Fitting a nanobody to a DUF4258 protein

A proline sat in a loop near the end of the target, a DUF4258 domain-containing protein from Gammaproteobacteria, and the starting nanobody gathered aromatic side chains around its ring. All structures and outcomes here were computed, not measured.

The target: MLFSSHAKLRMQQRNISIRQVSNILTSRHSQFTESPHLTPSGDWKCNLQGIAAGDCIEVVLVLKRYEYDPSIFVVTVMIK

The starting nanobody: EVQLVESGGGLVQAGGSLRLSCVASGIYSFNAIIAWYRQPPGNERDWVATIVHMFSGDADSVKGRFTVSRDNAKNTLYLQMNSLEPEDTATYYCWDFTWLIWGQGTLVTVSS

The two are predicted to dock like this:
């Protein structure tokens, strides 16, 4: 799981851990605030929101599907 | 450790159907973001479909013919392939975006 410079800054400012973001991505209780879709740039994008360690967190992510090792790229994180 | 094992590959005639399975084992919490990839003979791996929780998306090359589903109780991901074409011949792999692991692959051969 890779993070943008913007996402890293937001996480530091808001005391959000990588573990909390990972919990949002893997929890069956997380809800889409933006359903998965292809962007014009060809990225498969979605937004997931849930509660992790008492924080309500929205994660904006894209899937890097065509990298040799495909990966999740976290674009930003928002506290609600 | 986590392992992914694909199964259900084989020889099928064009126009036929096949269902692939990807079973996770070990200390594996069924993760929300898993994909199917395929590698045609002599070519690079290519994305087929992804499932995120209850949503899925597929590549244009397989659009409408393939359906991804999961059974959380069995820790299993499925790929239902319909209306198969010879161009669908490939080794099919599952990929977990959280654990960053590949399965061993299962060969699908579609004859004309």
């Amino acid at each position: 799981m890779l993070f943008s410079s913007h996402a890293k800054l937001r996480m530091q400012q808001r005391n959000i851990s990588i573990r909390q973001v990972s919990n949002i991505l893997t929890s069956r209780h997380s809800q889409f605030t933006e359903s998965p879709h292809l962007t014009p740039s060809g990225d498969w994008k979605c937004n997931l929101q849930g509660i992790a360690a008492g924080d309500c967190i929205e994660v904006v992510l894209v899937l890097k599907r065509y990298e040799y090792d495909p990966s999740i790229f976290v674009v930003t994180v928002m506290i609600k | 450790e986590v392992q992914l094992v694909e199964s259900g590959g084989g020889l099928v005639q064009a126009g036929g159907s096949l269902r692939l399975s990807c079973v996770a084992s070990g200390i594996y919490s069924f993760n929300a973001i898993i994909a199917w990839y395929r590698q045609p003979p002599g070519n690079e791996r290519d994305w087929v479909a992804t499932i995120v929780h209850m949503f899925s998306g597929d590549a244009d090359s397989v659009k409408g013919r393939f359906t991804v589903s999961r059974d959380n109780a069995k820790n299993t991901l499925y790929l239902q392939m319909n209306s198969l074409e010879p161009e669908d011949t490939a080794t099919y792999y599952c990929w977990d975006f959280t654990w960053l692991i590949w399965g061993q692959g299962t060969l699908v051969t579609v004859s004309s």

Numbering runs sequentially along each chain and follows no antibody scheme. The proline was target P70, met by the binder's framework residues Y37 and W102 and its CDR3 residues W95 and F97. The binder's CDR2 lay against target F32, P36 and W44, while CDR1 reached target T26, L63 and I72. Each step placed one or more mutations in the parent, the best design up to that point. Mutated residues always belong to the binder, and the residues they touch to the target.

The first step was T98→D in CDR3, where the threonine had only grazed T26 at the end of a target helix. The variant scored below the parent. It could not be placed on the target with confidence, so the cause was uncertain, though a charge may have been unwelcome at this spot.

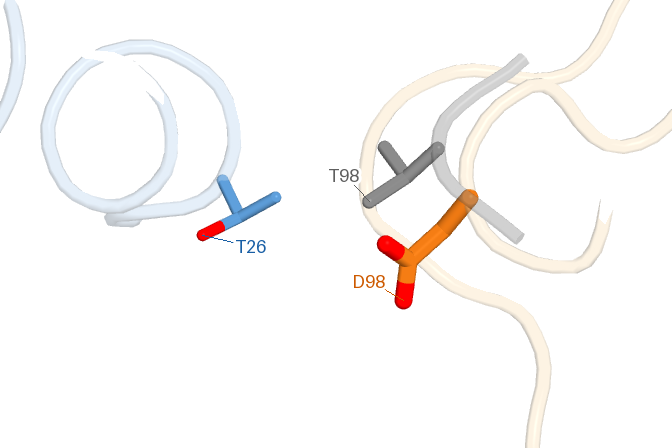
T98→D near target T26, with the old side chain gray, the new one orange and target residues blue. Each close-up shows one of several predicted models, with close polar atoms joined by dashes; the text counts only contacts that most of the models share.

Next came F55→Y and G57→Y in CDR2, with F97→I in CDR3. F55 had rested on target F32 and P36, G57 had brushed W44, and F97 had covered L63, P70, S71 and I72. Computed binding went down. No reliable pose emerged, and the loss could not be assigned to any one mutation.

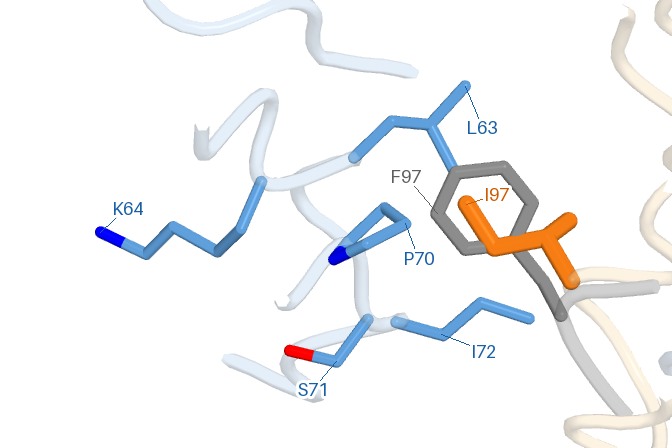
F97→I with target L63, K64, P70, S71 and I72.

W95→M replaced a tryptophan that lay against target D69 and P70 and made a hydrogen bond to the P70 backbone. The design ranked about level with the parent, which was retained. Methionine lost that bond and the D69 contact but still touched P70, while binder F97 picked up target R65. A flexible nonpolar chain could apparently stand in for the ring.

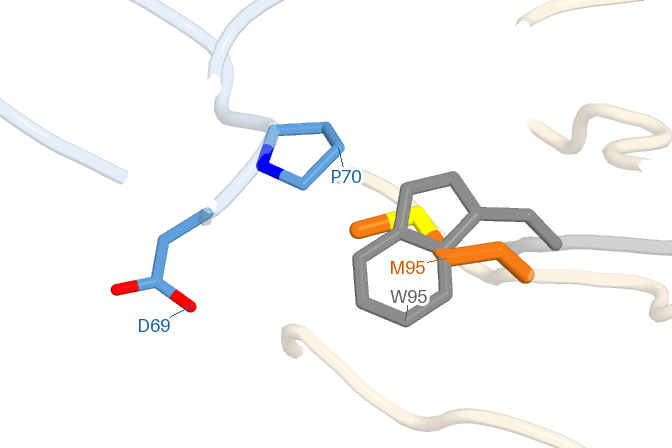
W95→M beside target D69 and P70.

The following step combined G57→M, F97→Y and T98→L. The glycine and threonine had been at the fringes of target W44 and T26, respectively, and the phenylalanine had spanned L63 and P70 to I72. This design scored far above the parent and took its place. M57 settled against target P36 and W44, and L98 against L25, T26 and I72. Y97 kept the old ring's contacts and added a hydrogen bond to the K64 backbone, while binder S29 and N31 reached target T26 and S27. Covering more nonpolar surface probably helped, but no single mutation could take the credit.

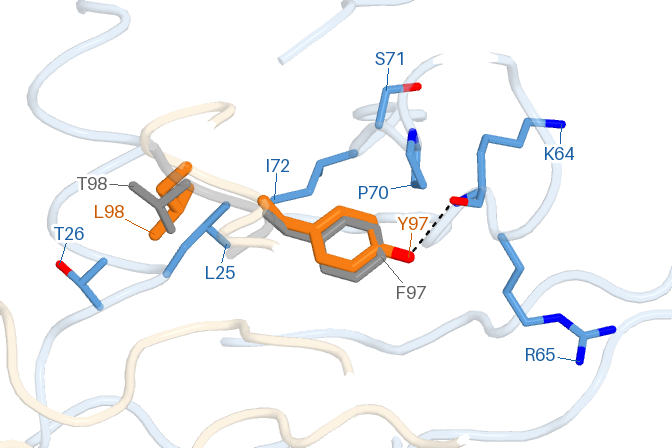
F97→Y and T98→L with target L25, T26, K64, P70 and I72.

S29→H in CDR1 was then tried with Y97→F and L98→E. S29 had touched target T26, Y97 had bonded to K64, and L98 had leaned on L25, T26 and I72. Together they were predicted to destabilize the complex greatly. H29 found no lasting partner, F97 lost K64 and L63, and E98 traded the leucine's contacts for a hydrogen bond to target S22. That bond was probably poor compensation for the lost nonpolar packing.

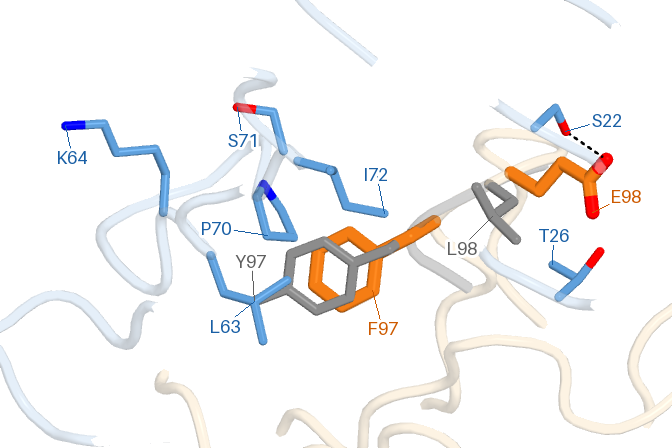
Y97→F and L98→E with target S22, T26, K64, P70 and I72.

I33→A shortened a CDR1 side chain that had rested against target L63. It ranked worse than the parent. Alanine only skimmed I72, and nearby binder S29 and N31 lost their hold on the target. A methyl group was likely too small to fill this hydrophobic space.

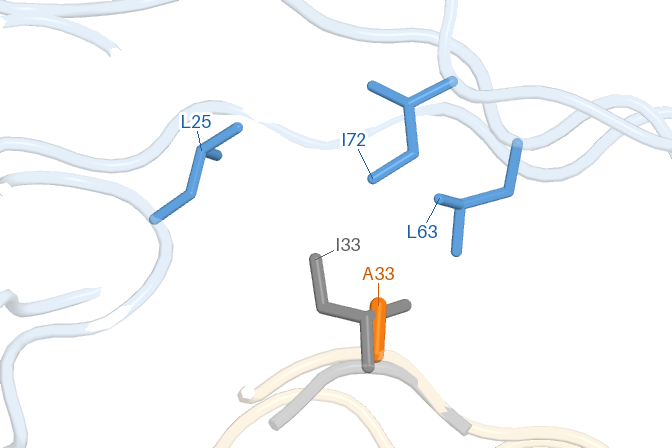
I33→A among target L25, L63 and I72.

Y97→R exchanged the ring that lay across target L63, P70, S71 and I72 and bonded to K64. Computed binding fell steeply, and the model gave no trustworthy arrangement of the two chains. Since the mutation came alone, it showed that this position mattered. A flexible, charged chain presumably suited the largely nonpolar patch poorly.

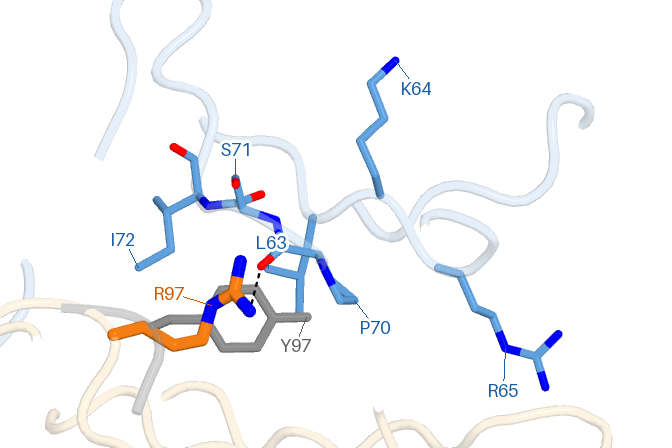
Y97→R with target L63, K64, R65, P70, S71 and I72.

Another step brought together T50→L, Y97→P and L100→G. T50 and L100 had made only glancing contact with target L63 and P70, respectively, while Y97 had stretched from L63 to I72. The result scored far below the parent, with no dependable pose. Proline removed the aromatic ring and may have distorted CDR3, though the other mutations could have contributed.

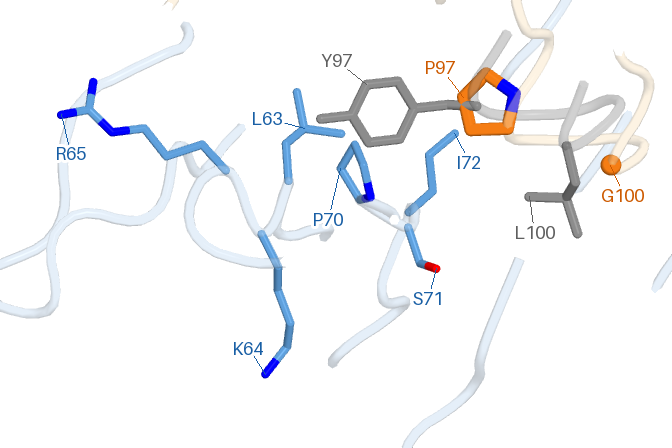
Y97→P and L100→G with target L63, P70, S71 and I72.

V52→S, F55→W and L98→Q altered both ends of the interface. V52 had touched target F32, F55 had touched F32 and P36, and L98 had met L25, T26 and I72. The variant was predicted to bind much worse, and its placement was unresolved. Polar groups on nonpolar surfaces, or crowding by tryptophan, were plausible causes.

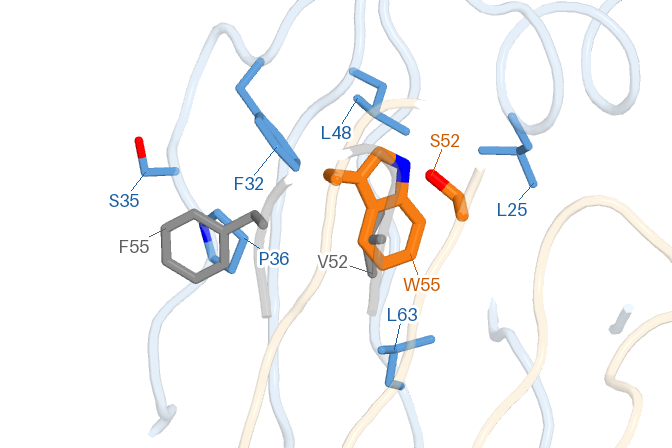
F55→W and V52→S with target L25, F32, P36, L48 and L63.

W95→I returned to the tryptophan beside target D69 and P70. This ranked below the parent. Isoleucine retained only the P70 contact, and the hydrogen bonds from binder Y97 to target K64 and binder W102 to target D69 disappeared. Methionine had lost the same direct contacts at no clear cost in an earlier parent, so isoleucine's stiffer, branched shape may have disturbed its neighbors.

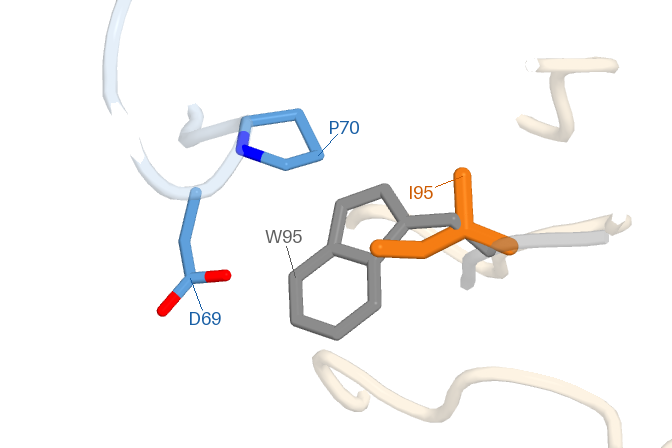
W95→I beside target D69 and P70.

F30→W, Y97→E and L98→K came next. F30 had just reached target R28, while Y97 and L98 had covered the surface around L25, L63, P70 and I72. The design ranked far worse and yielded no credible complex. Adjacent charges over that hydrophobic surface were a likely problem, although their effect was not isolated.

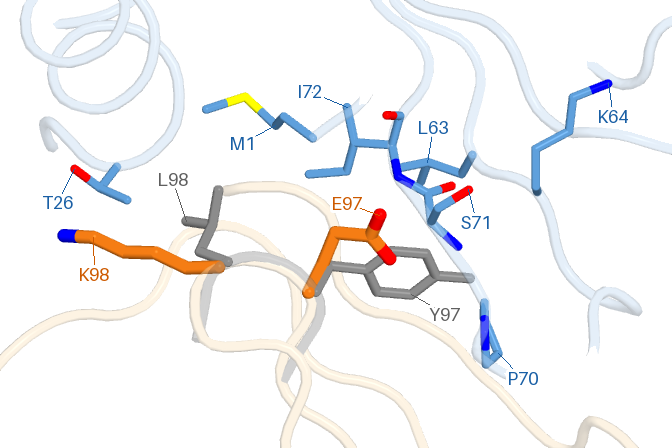
Y97→E and L98→K, laid onto the parent's pose, with target T26, L63, P70 and I72.

V52→L lengthened a CDR2 side chain that sat against target F32. Computed binding was essentially unchanged, and the parent stayed. Leucine touched the same residue, and small gains for binder I33 and M57 came with losses for S29 and N31. The extra carbon seemed to reach nothing new.

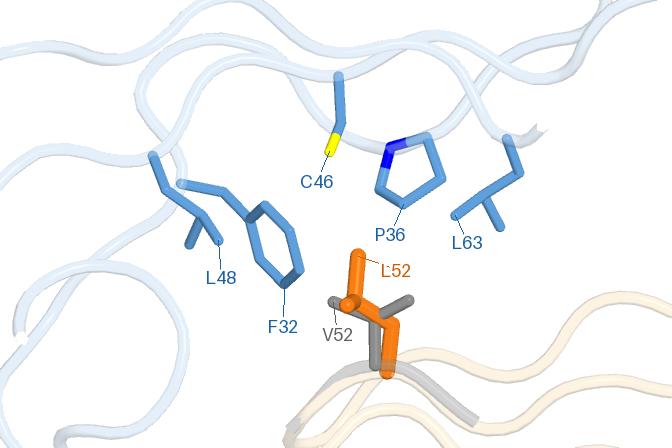
V52→L with target F32, P36, C46, L48 and L63.

F55→V removed the ring that had rested on target F32 and P36. The mutation was predicted to stabilize the complex, and this design became the parent. Valine kept both partners, while the contact with target T26 passed from binder S29 to A32. The contacts did not explain the gain, though a compact side chain may have fitted more easily.

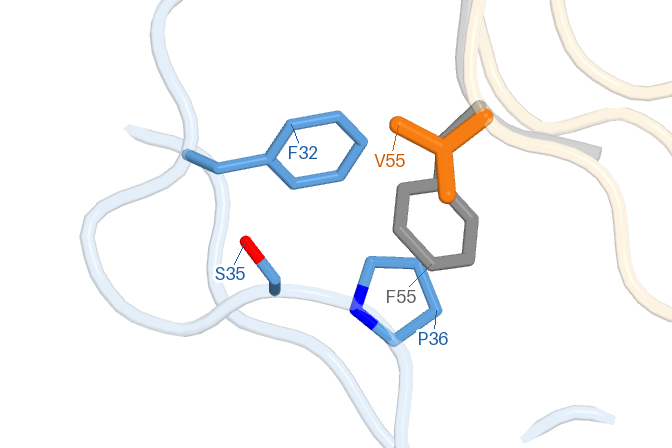
F55→V with target F32, S35 and P36.

I33→L moved the branch of a side chain that now only lightly touched target L25, L63 and I72. It scored below the parent. Yet leucine sat more closely against those residues, and binder Y97 regained a bond to target K64 that had lapsed in this parent. The contacts left the drop unexplained; taken with the alanine result, it suggested that isoleucine's particular shape mattered.

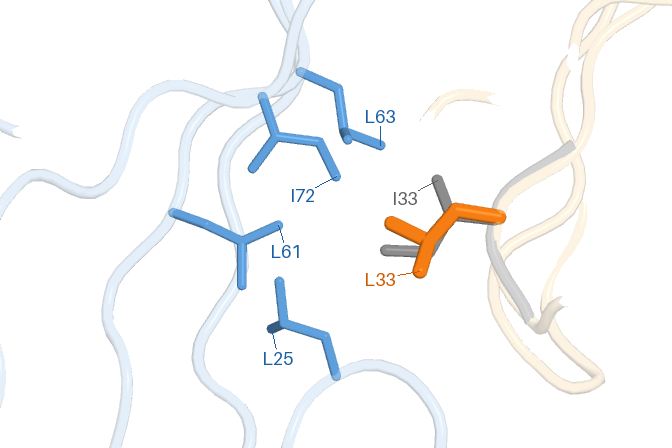
I33→L among target L25, L61, L63 and I72.

The next step joined S29→T, M57→R and Y97→R. S29 had no regular partner by then, M57 had lain on target P36 and W44, and Y97 on L63, P70, S71 and I72. Predicted binding dropped sharply, leaving the pose uncertain. Arginine at 97 had already been very costly alone and may have been enough to account for this.

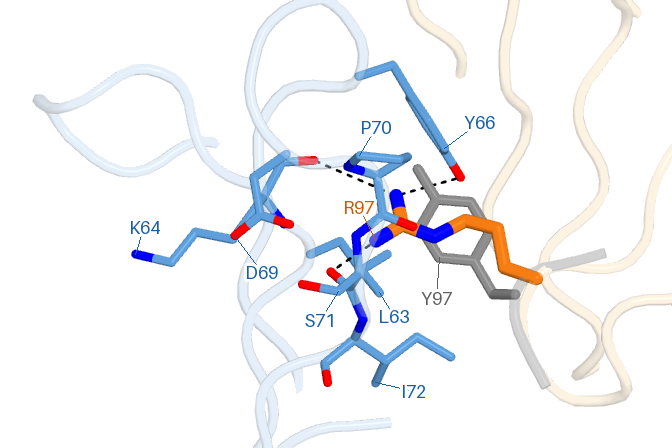
Y97→R with target L63, K64, D69, P70 and I72.

S29→E was combined with Y97→W and L98→E. The serine had been free of the target, the tyrosine had covered P70 and its neighbors, and the leucine had touched M1, L25, T26 and I72. This variant ranked far below the parent and could not be positioned reliably. With glutamate again at 98, it said little about tryptophan itself.

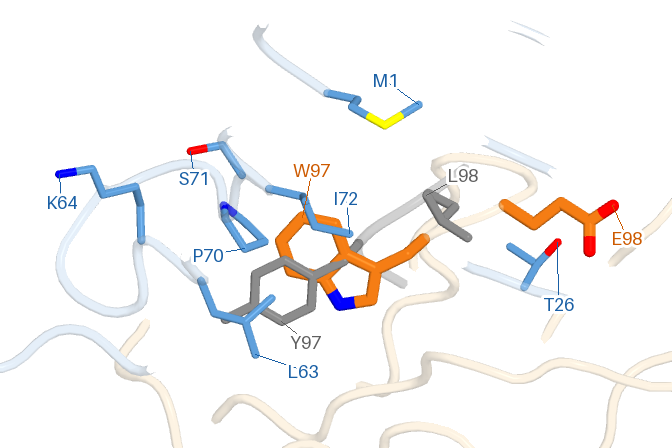
Y97→W and L98→E with target M1, T26, L63, P70 and I72.

Y97→M, L98→N and L100→M all fell in CDR3. Y97 and L98 had shared target I72 and spread toward P70 and L25, respectively, while L100 had grazed P70. The set was predicted to bind far worse. M97 kept only I72, N98 only T26, and M100 brushed M1, while binder W95 and W102 both lost target D69. The shrunken CDR3 footprint probably accounted for the decline.

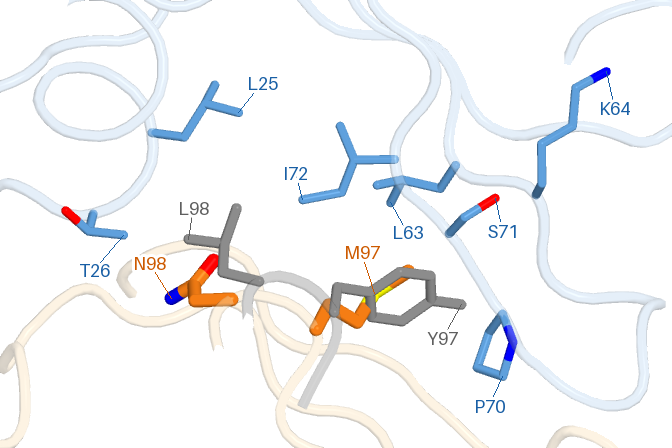
Y97→M and L98→N with target L25, T26, L63, P70 and I72.

V52→F, M54→N and D58→Y all fell in CDR2. V52 had touched target F32, and the other two had no consistent partners. Computed binding went up, and the design was adopted as the parent. F52 reached beyond target F32 to C46, L48 and L61, whereas N54 and Y58 only skimmed F32 and W44, respectively. The ring may have filled a hydrophobic recess that valine and leucine could not, but it was never tested alone.

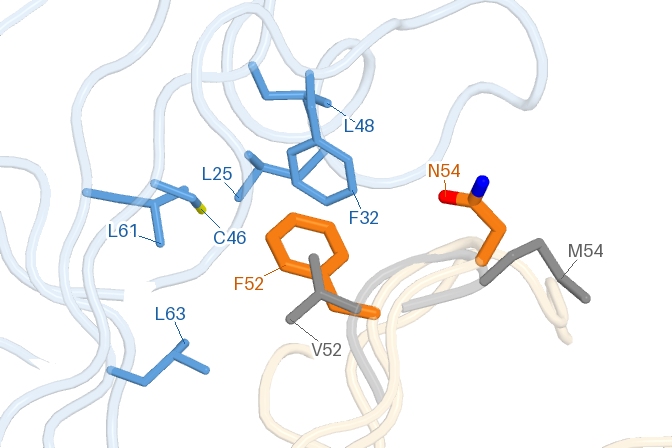
V52→F and M54→N with target F32, C46, L48 and L61.

F30→D, A32→R and L100→R introduced charges at the rim. Binder F30 and A32 had no steady contacts, and L100 had lightly touched target P70. The variant scored about the same as the parent and was not kept. R100 formed a hydrogen bond to the P70 backbone, D30 brushed T26, and R32 found no partner, while binder I33 lost target L63 and I72. The charges were probably tolerated because they stayed near solvent.

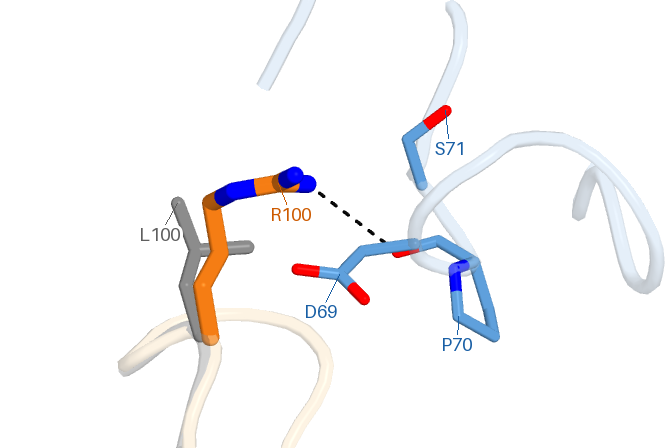
L100→R with target D69, P70 and S71.

The best design overall carried G57→M, F97→Y, T98→L, F55→V, V52→F, M54→N and D58→Y. It ranked far better than the start, with a confidently predicted interface.

Its sequence: EVQLVESGGGLVQAGGSLRLSCVASGIYSFNAIIAWYRQPPGNERDWVATIFHNVSMYADSVKGRFTVSRDNAKNTLYLQMNSLEPEDTATYYCWDYLWLIWGQGTLVTVSS

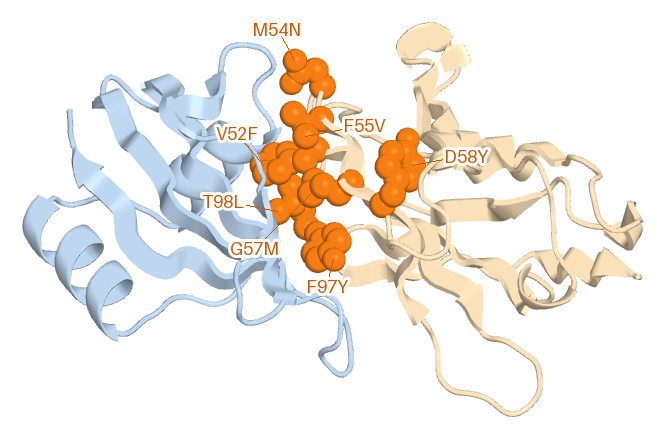
The final complex, with the target pale blue, the binder pale orange and side chains that differ from the start as orange spheres.

For this target, the predictions favor nonpolar coverage of two neighboring patches. Around target P70 and I72, they favor tyrosine at binder position 97, leucine at 98 and isoleucine at 33. Binder Y37, W95 and W102 surround the proline and bond to the R65 backbone, the P70 backbone and D69, respectively, although methionine was tolerated at 95. Around target F32, P36 and W44, they favor a compact valine at 55, methionine at 57 and phenylalanine at 52, with binder H53 bonded to the target's L25 backbone. The support for the residues at 52, 57, 97 and 98 came largely from combined mutations.

The predictions disfavor charge at 97 or 98, alanine or leucine at 33, and isoleucine at 95. Designs that gave up the ring at 97 or put a polar residue in place of L98 all scored lower. Charge looked acceptable at the rim positions 30, 32 and 100, but brought no computed gain.